Fitting a nanobody to a DUF4232 domain

A tryptophan on a β-strand is the landmark of this site, a surface of strands, a helix and loops on a DUF4232 domain-containing protein from Actinomycetaceae. The binder is a 123-residue nanobody. All structures and binding effects here come from computation rather than measurement.

Target sequence: MLFSSATRSLEERQAILDSVQEREVAAPIAECSPENLDFKIGDHSTTASVGSGWNTQITVTNKGSEPCLTDGSASSVGLVVTSGTYQLVDTTACGDPEDTKPLLIGSGRSWNTTVSWDGNDYQDCNPGDVAAAGTYVMKIKFLDEDKGEITVQLQDVATE

Starting binder: EVQLVESGGGLVQPGGSLRLSCAASGFSISSVYGIGWVRRAPGKGEELVAYIRASDGSTWYADSVKGRFTISADISKNTAYLQMNSLRVEDTAVYYCARLDPDEGNDVLRFYWGQGTLVTVSS

Here is the predicted structure of the unmutated complex.
């Protein structure tokens, strides 16, 4: 059995814990208020190839003065993909609501994650056909709130 | 597989006592950054109630339970405990044992918790 995943040393883990415990864990945990969170959509493409999917990084920063609890689970953060009035998928509706990922974000600290779509049309959370070339809107959701929309052009892959 | 299994919940009268147990498997409780208890009362968010720091064995308690609750750990049994005395109606909640570890790729702590055990304090 490996002691760690090889992503963090014991010293790194302890430094992160010390920085949080000295400032944040002594206070009662409350849910993050939306006005205390800064939500940032990372660099992204506005084009994608048919079948390649699409993703972007998001960053959630606690700009409040107190640590707060949020949920980083698949049911909390994801994408609604639409073309015109047709919704291909809401990835947050496909998550298990009992699978939570509670995160404690200290004052001034940030959480980074990736939201992604595999490039398929969906039926009841089951992937179906590959989405055709065309114009799609990627609506980023966090805690059941819309956090921004990105229009993406899906283009046919060049024939060889 | 990493698991936390809580037990010891139940119905108790105000002023009574309960002892919750948290059996860990798939990891040693001495190897995480901390073990704690989080509770969720109806209509409320999560409240960290108590924890014990792995690095030095120090304890922390929320003001709402200080003097009434005691956290401890038995490393040989890989089990943490929450002794709850002088229980009040407002202590009614689902209690989750939680381990504290850094979230991978982030500068935040992630709680990993079990299925919870219900404590009901009612006359």
């Amino acid at each position: 059995m490996l002691f760690s995943s090889a992503t963090r040393s014991l010293e790194e883990r302890q430094a992160i814990l010390d920085s949080v415990q000295e400032r944040e864990v002594a206070a009662p945990i409350a849910e993050c208020s939306p006005e205390n969170l800064d939500f940032k959509i990372g660099d992204h493409s506005t084009t994608a190839s048919v079948g390649s999917g699409w993703n972007t990084q998001i960053t959630v920063t606690n700009k409040g003065s107190e640590p707060c609890l949020t949920d980083g689970s698949a049911s909390s953060v994801g994408l609604v993909v639409t073309s015109g009035t047709y919704q291909l998928v809401d990835t947050t509706a496909c998550g298990d609501p009992e699978d939570t990922k509670p995160l404690l974000i200290g004052s001034g600290r940030s959480w980074n994650t990736t939201v992604s779509w595999d490039g398929n049309d969906y039926q009841d959370c089951n992937p179906g056909d590959v989405a055709a070339a065309g114009t799609y809107v990627m609506k980023i959701k966090f805690l059941d709130e819309d956090k921004g929309e990105i229009t993406v052009q899906l283009q046919d892959v060049a024939t060889e | 597989e990493v698991q936390l299994v809580e037990s010891g919940g139940g119905l108790v009268q105000p002023g009574g006592s309960l002892r919750l147990s948290c059996a860990a498997s798939g990891f040693s409780i001495s190897s995480v950054y901390g073990i704690g208890w989080v509770r969720r009362a109806p209509g409320k968010g999560e409240e960290l109630v108590a924890y014990i720091r792995a690095s030095d064995g120090s304890t922390w308690y929320a003001d709402s339970v200080k003097g009434r609750f005691t956290i401890s750990a038995d490393i040989s049994k890989n089990t943490a405990y929450l002794q709850m005395n002088s229980l009040r109606v407002e202590d009614t909640a689902v209690y989750y044992c939680a381990r504290l570890d850094p979230d991978e790729g982030n500068d935040v702590l992630r709680f990993y918790w079990g299925q919870g055990t219900l404590v009901t304090v009612s006359s």

Numbering is sequential along each chain and follows no antibody scheme. Each step mutates the parent, meaning the best design so far, and is compared with it.

Step 1 is Tyr33→Ser/Val108→Gly, and what it produces is far weaker predicted binding. In the parent, CDR1's Tyr33 lies against target Arg13, Gln14 and Leu17, hydrogen-bonding to the backbone of the first two, while CDR3's Val108 rests on target Ile105. The variant has no reliable pose. Both mutations remove packing surface, so either could be responsible.

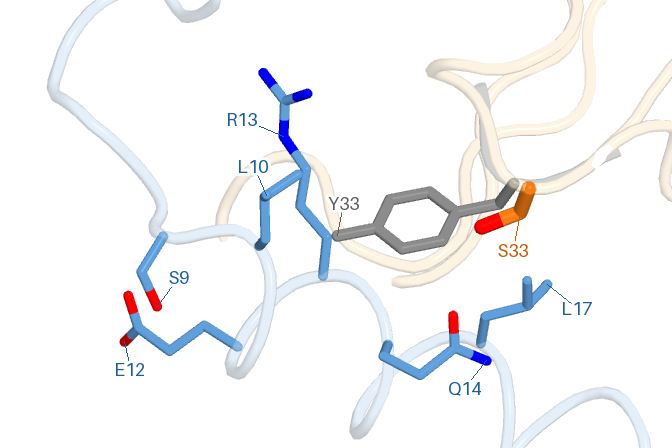
Tyr33→Ser on the parent's pose near target Arg13, Gln14 and Leu17, with the old side chain gray, the new orange and target residues blue. The close-ups each come from a single predicted structure, whose polar contacts are dashed; only those that persist from model to model count as bonds in the text.

After Arg53→Thr/Pro102→Phe in step 2, the predicted affinity is lower. Arg53 in CDR2 normally hydrogen-bonds to target Gln21, and the binder's Pro102 in CDR3 nestles against target Arg8, Arg13 and Ile16. Threonine may be too short, or phenylalanine too bulky, but the variant cannot be placed with confidence.

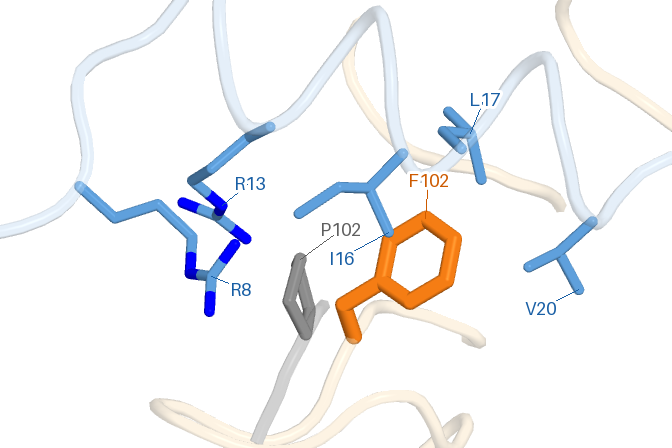
Binder Pro102→Phe beside target Arg8, Arg13 and Ile16.

In step 3, modelled binding with Asp103→Phe/Val108→Tyr worsens sharply. The parent's Asp103, in CDR3, forms a salt bridge with target Lys101 and bonds through its backbone to target Arg8, while Val108 meets target Ile105. Two large rings replace a charge and a compact side chain, and no dependable pose emerges.

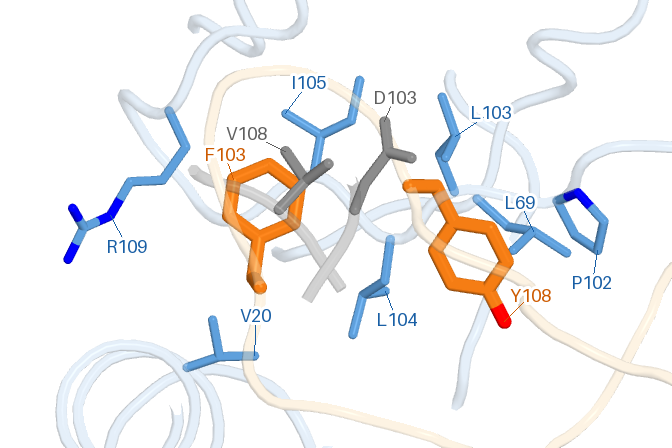
Asp103→Phe/Val108→Tyr on the parent's pose, near target Leu103, Ile105 and Arg109.

Step 4, Asp103→Thr alone, greatly weakens predicted binding. Again the pose is uncertain, but this time the position is isolated. Threonine is close to aspartate in size yet cannot form the salt bridge with target Lys101, which suggests that the charge matters.

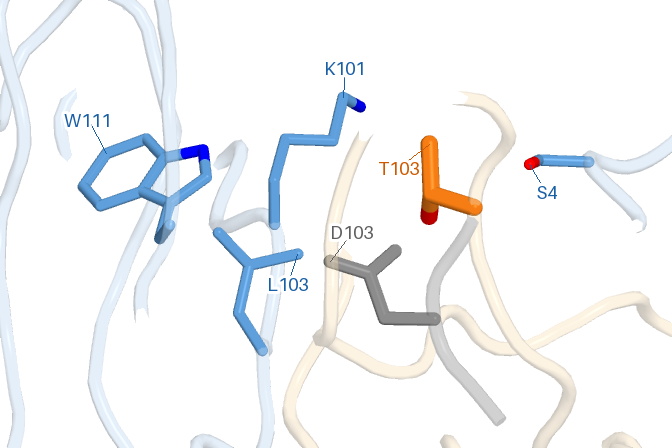
Asp103→Thr beside target Lys101, Leu103 and Trp111.

In step 5, Phe111→Leu pushes computed binding far upward. The CDR3 phenylalanine contacts target Leu69, Pro102 and Leu104. Leucine keeps only the Leu69 contact and the backbone hydrogen bond to Pro102. Elsewhere, binder Leu48 gains a backbone bond with target Ile29, and binder Trp60 settles against that same residue, although binder Leu109 leaves target Val20. The smaller side chain may let the nanobody seat better. This variant becomes the parent.

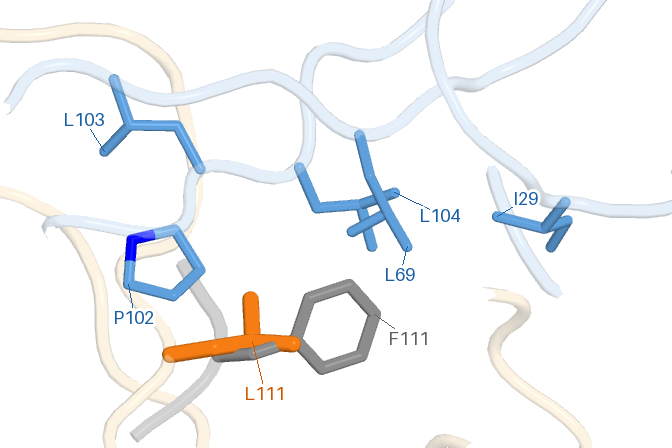
Phe111→Leu among target Leu69, Pro102 and Leu104.

Bearing Ser55→Asp in step 6, the binder is predicted to bind more strongly. The CDR2 serine hydrogen-bonds to target Gln14, whereas aspartate only grazes Gln14 and Phe3, so local contacts do not explain the gain. Binder Tyr51 adds a hydrogen bond to target Gln21 and binder Trp60 reaches target Val20, while binder Leu111 leaves target Leu69. The mutation is carried forward.

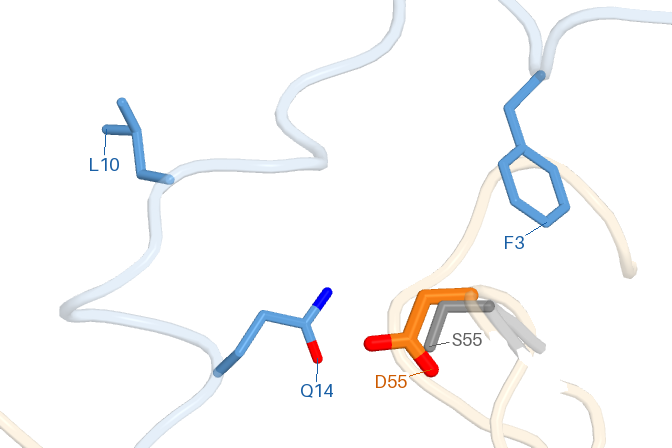
Ser55→Asp near target Phe3, Leu10 and Gln14.

Step 7, Asp107→Met/Arg110→Tyr, produces much weaker modelled binding. In the parent's CDR3, Asp107 makes a salt bridge with target Arg109, and Arg110 lies along target Lys101 and Leu103. Removing a positive charge beside a lysine might relieve repulsion, but the pair also removes the salt bridge's acid, and no trustworthy pose results.

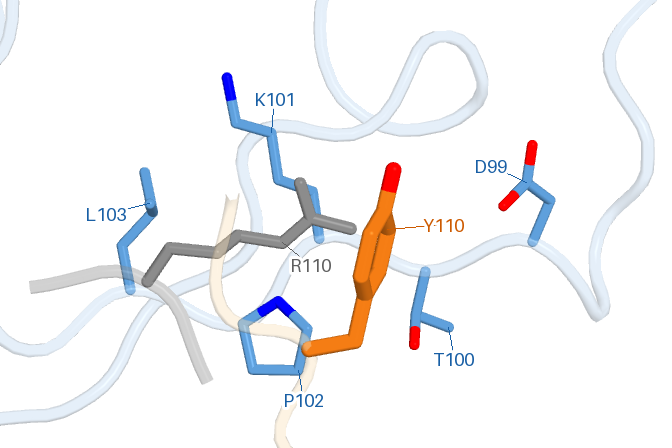
Arg110→Tyr on the parent's pose, near target Lys101 and Leu103.

After Ser30→Val in step 8, the computed affinity is lower. The CDR1 serine only brushes target Phe3, and valine makes no lasting contact. The pose shifts, restoring binder Leu111's contact with target Leu69 but costing binder Tyr51 its hold on target Leu17's backbone and Val20, and binder Arg53 its salt bridge with target Asp18. The effect seems indirect.

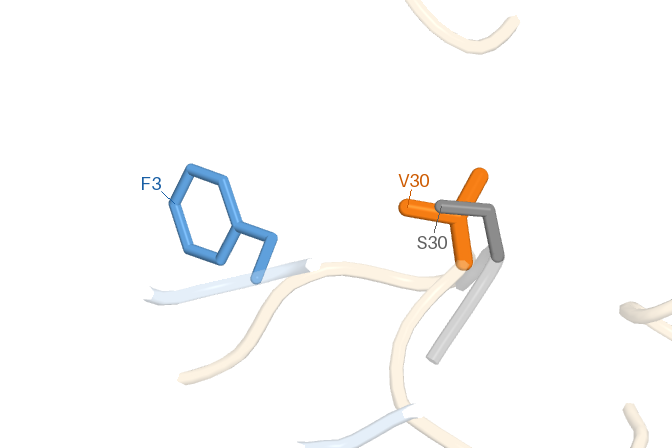
Ser30→Val with target Phe3.

In step 9, predicted binding with Asp103→Glu/Glu104→Asp improves. Binder Glu103 keeps the salt bridge to target Lys101 but gives up aspartate's contacts with target Leu103 and Trp111. Its CDR3 neighbor at 104 has no persistent contact in either form. In the binder's framework, Glu47 now meets target Pro28 and Ala30, Ala62 meets Pro28, and Glu46 no longer sits near the like-charged target Glu31. A longer acid may allow this adjustment, though neither mutation can be credited alone. Both pass into the parent.

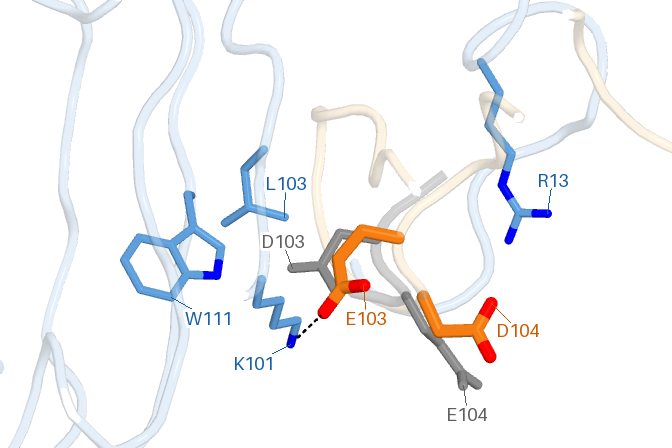
Asp103→Glu/Glu104→Asp with target Arg13, Lys101, Leu103 and Trp111.

Step 10, Asp107→Ser in the binder, severely weakens computed binding. Aspartate pairs with target Arg109, whereas serine merely skims Arg109, Ile16 and Ser110. The pose shifts, framework contacts with target Ala26, Pro28 and Ala30 are lost, and binder Glu46 again approaches target Glu31. The salt bridge probably helps position the whole binder.

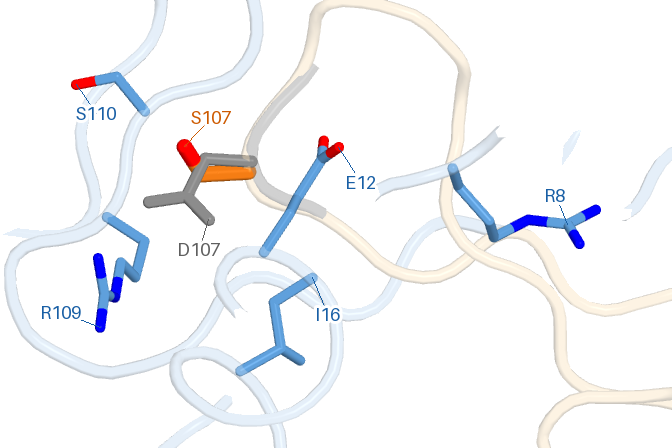
Asp107→Ser near target Ile16, Arg109 and Ser110.

In step 11, Leu109→Tyr drives predicted binding steeply downward. This CDR3 leucine links two parts of the target, packing against helix residues Ile16 and Leu17 while its backbone pairs with strand residue Leu104. Tyrosine keeps that bond but packs against Leu104 instead, in a different pose. Its ring is probably too large for the space beside the helix.

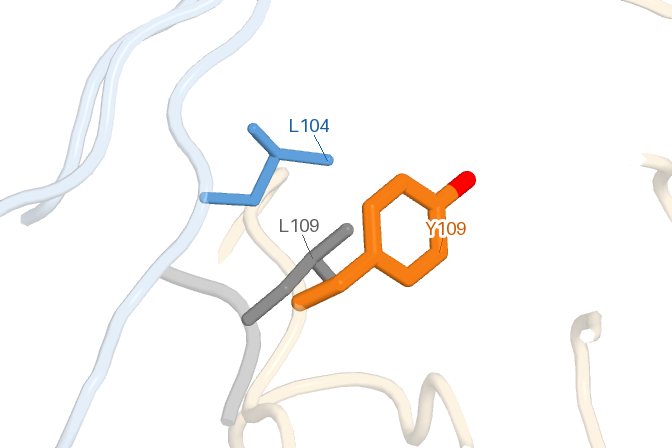
Leu109→Tyr beside target Leu104, with the parent laid onto the new pose.

With Gly105→Leu in step 12, the binder is expected to bind far less strongly. Neither residue touches the target consistently, so direct contacts offer no explanation. The pose shifts, and the framework loses its contact with target Ala30 and a backbone bond to target Ala26. Glycine may permit a CDR3 turn that leucine disfavors.

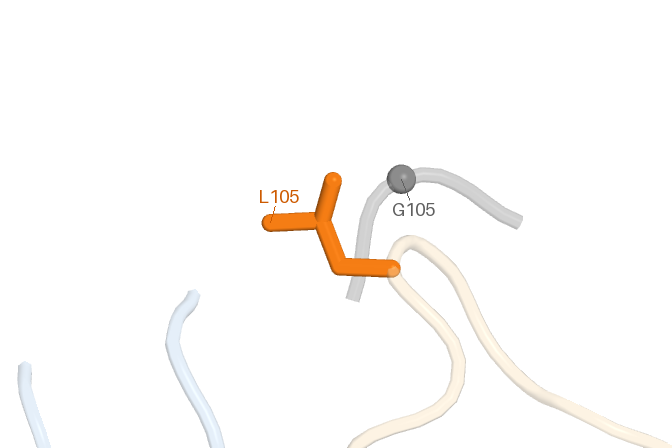
Gly105→Leu, with the parent laid onto the new pose and no target residue close enough to draw.

What Tyr33→Lys produces in step 13 is far weaker computed binding. Lysine abandons the tyrosine's place on target Arg13, Gln14 and Leu17 and only lightly touches target Gln21 and Glu22. Binder Tyr51 also loses contacts with the helix. Repulsion from Arg13 is a plausible cause.

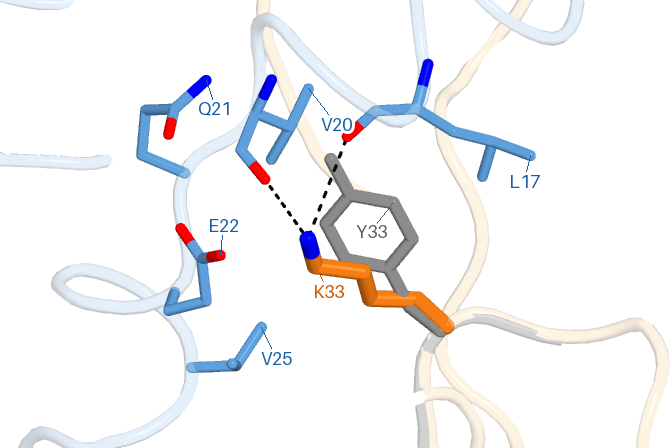
Tyr33→Lys near target Leu17, Gln21 and Glu22, with the parent laid onto the new pose.

After Tyr33→Asp in step 14, the predicted affinity is about the same. Aspartate exchanges the tyrosine's packing and hydrogen bonds for a salt bridge with target Arg13. Complementary charge apparently compensates for the ring, so an aromatic is not the only option here. The parent keeps Tyr33.

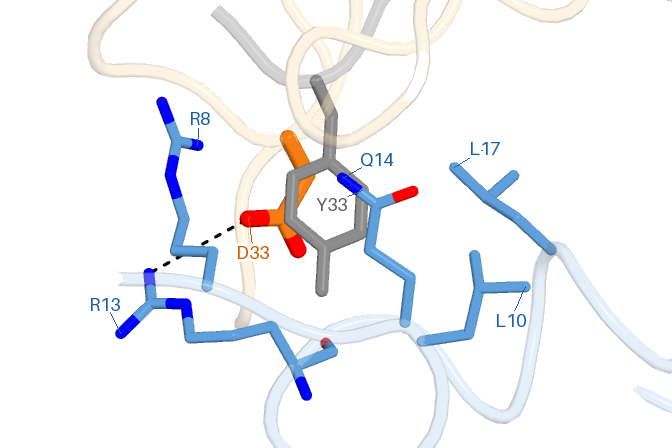
Tyr33→Asp beside target Arg13, Gln14 and Leu17.

In step 15, modelled binding with Glu103→Ser/Leu109→Gly worsens greatly. The binder loses both the acid that pairs with target Lys101 and the side chain that covers target Ile16 and Leu17. No convincing pose is found, and the two losses cannot be separated.

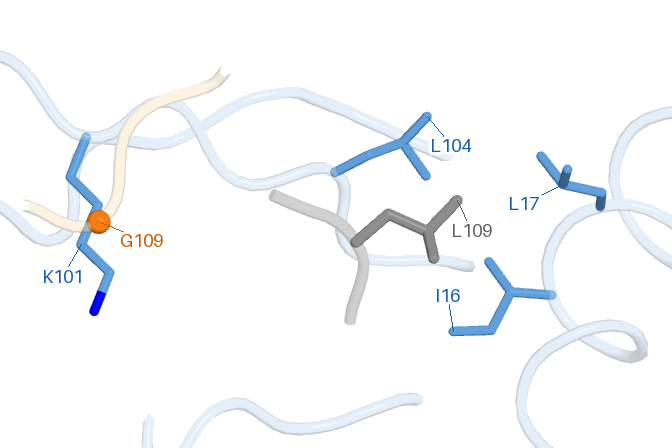
Leu109→Gly on the parent's pose, near target Ile16, Leu17 and Leu104.

Step 16, Tyr51→Leu/Val108→Phe, weakens predicted binding by a wide margin. Tyr51 in CDR2 spans target Leu17, Val20 and Gln21, hydrogen-bonding to Gln21 and the Leu17 backbone. Leucine has no hydroxyl and meets target Ile29 instead. Binder Val108 fits against target Ile105 and Trp111, whereas phenylalanine lands on target Pro102 in a shifted pose. Lost hydrogen bonds and added bulk could each contribute.

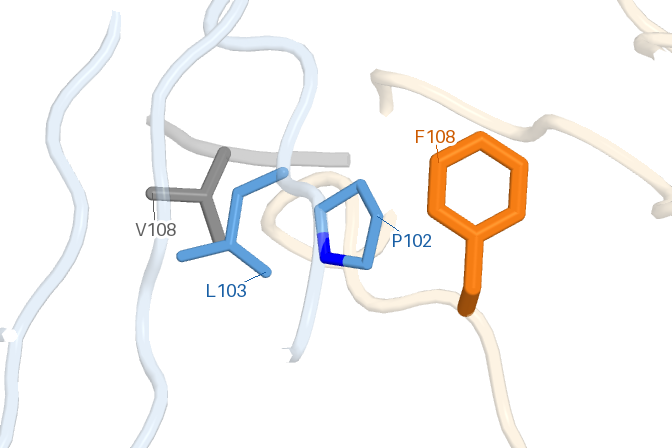
Val108→Phe near target Pro102 and Leu103, with the parent laid onto the new pose.

In step 17, Tyr33→Leu/Asp107→Tyr sends computed binding far downward. Leucine cannot reproduce the tyrosine's hydrogen bonds to the target helix, and the new tyrosine cannot form a salt bridge with target Arg109. The pose is unresolved. Step 10 suggests that losing Asp107 could suffice, leaving the effect of Leu33 unknown.

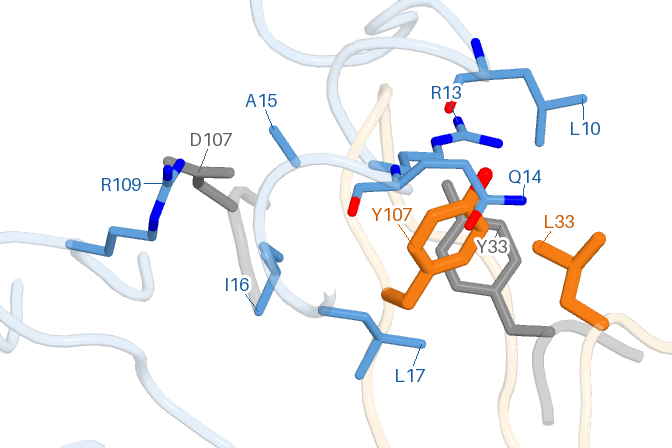
Tyr33→Leu/Asp107→Tyr on the parent's pose, near target Arg13, Gln14, Leu17 and Arg109.

Bearing Asp55→Gln/Arg110→Phe in step 18, the binder is predicted to bind much less strongly. In this parent, Asp55 hydrogen-bonds to target Gln14, and Arg110 rests on target Lys101 and Leu103. The variant cannot be reliably placed. As in step 7, an aromatic at 110 accompanies a large loss, but neither step isolates it.

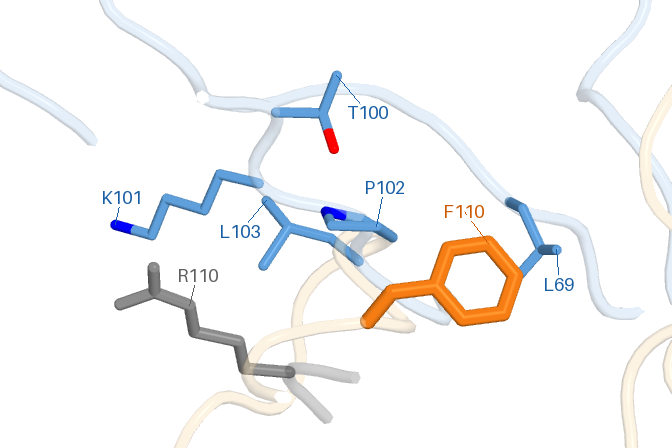
Arg110→Phe on the parent's pose, near target Lys101, Pro102 and Leu103.

The best design overall carries Ser55→Asp/Asp103→Glu/Glu104→Asp/Phe111→Leu. It is predicted to bind far better than the start, with a confidently modelled interface.

Final binder: EVQLVESGGGLVQPGGSLRLSCAASGFSISSVYGIGWVRRAPGKGEELVAYIRADDGSTWYADSVKGRFTISADISKNTAYLQMNSLRVEDTAVYYCARLDPEDGNDVLRLYWGQGTLVTVSS

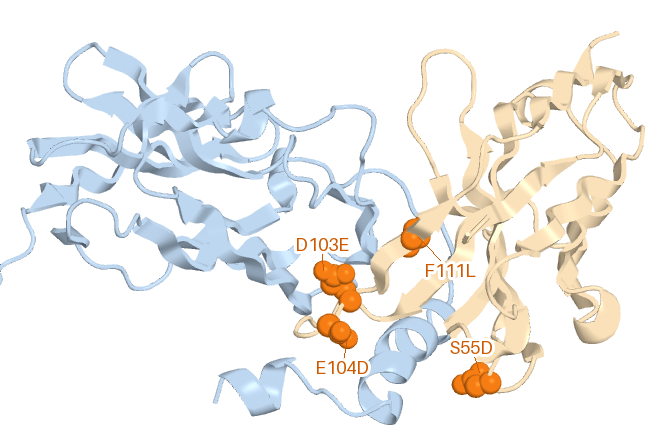
The final complex, with the target pale blue, the binder pale orange and side chains that differ from the start as orange spheres.

The predictions favor a CDR3 with acids at 103 and 107, facing target Lys101 and Arg109, and a backbone that pairs with target Pro102 and Leu104. Leucine is preferred to the aromatics tried at binder positions 109 and 111, and glycine to leucine at 105. Binder Val108 and Arg110 pack against the target's strands and seem worth keeping, though the evidence comes only from paired mutations.

Along the target helix, the models favor tyrosine or aspartate at binder position 33 and aspartate at 55, alongside the hydrogen-bonding Tyr51 and Arg53. Binder Glu47, Leu48, Trp60, Ala62 and Asp63 hold the target loop from Ala26 to Ala30. The predictions argue against neutralizing either salt-bridging CDR3 acid, placing lysine beside target Arg13, or assuming that residues with little contact, such as binder Ser30 and Gly105, are free to change.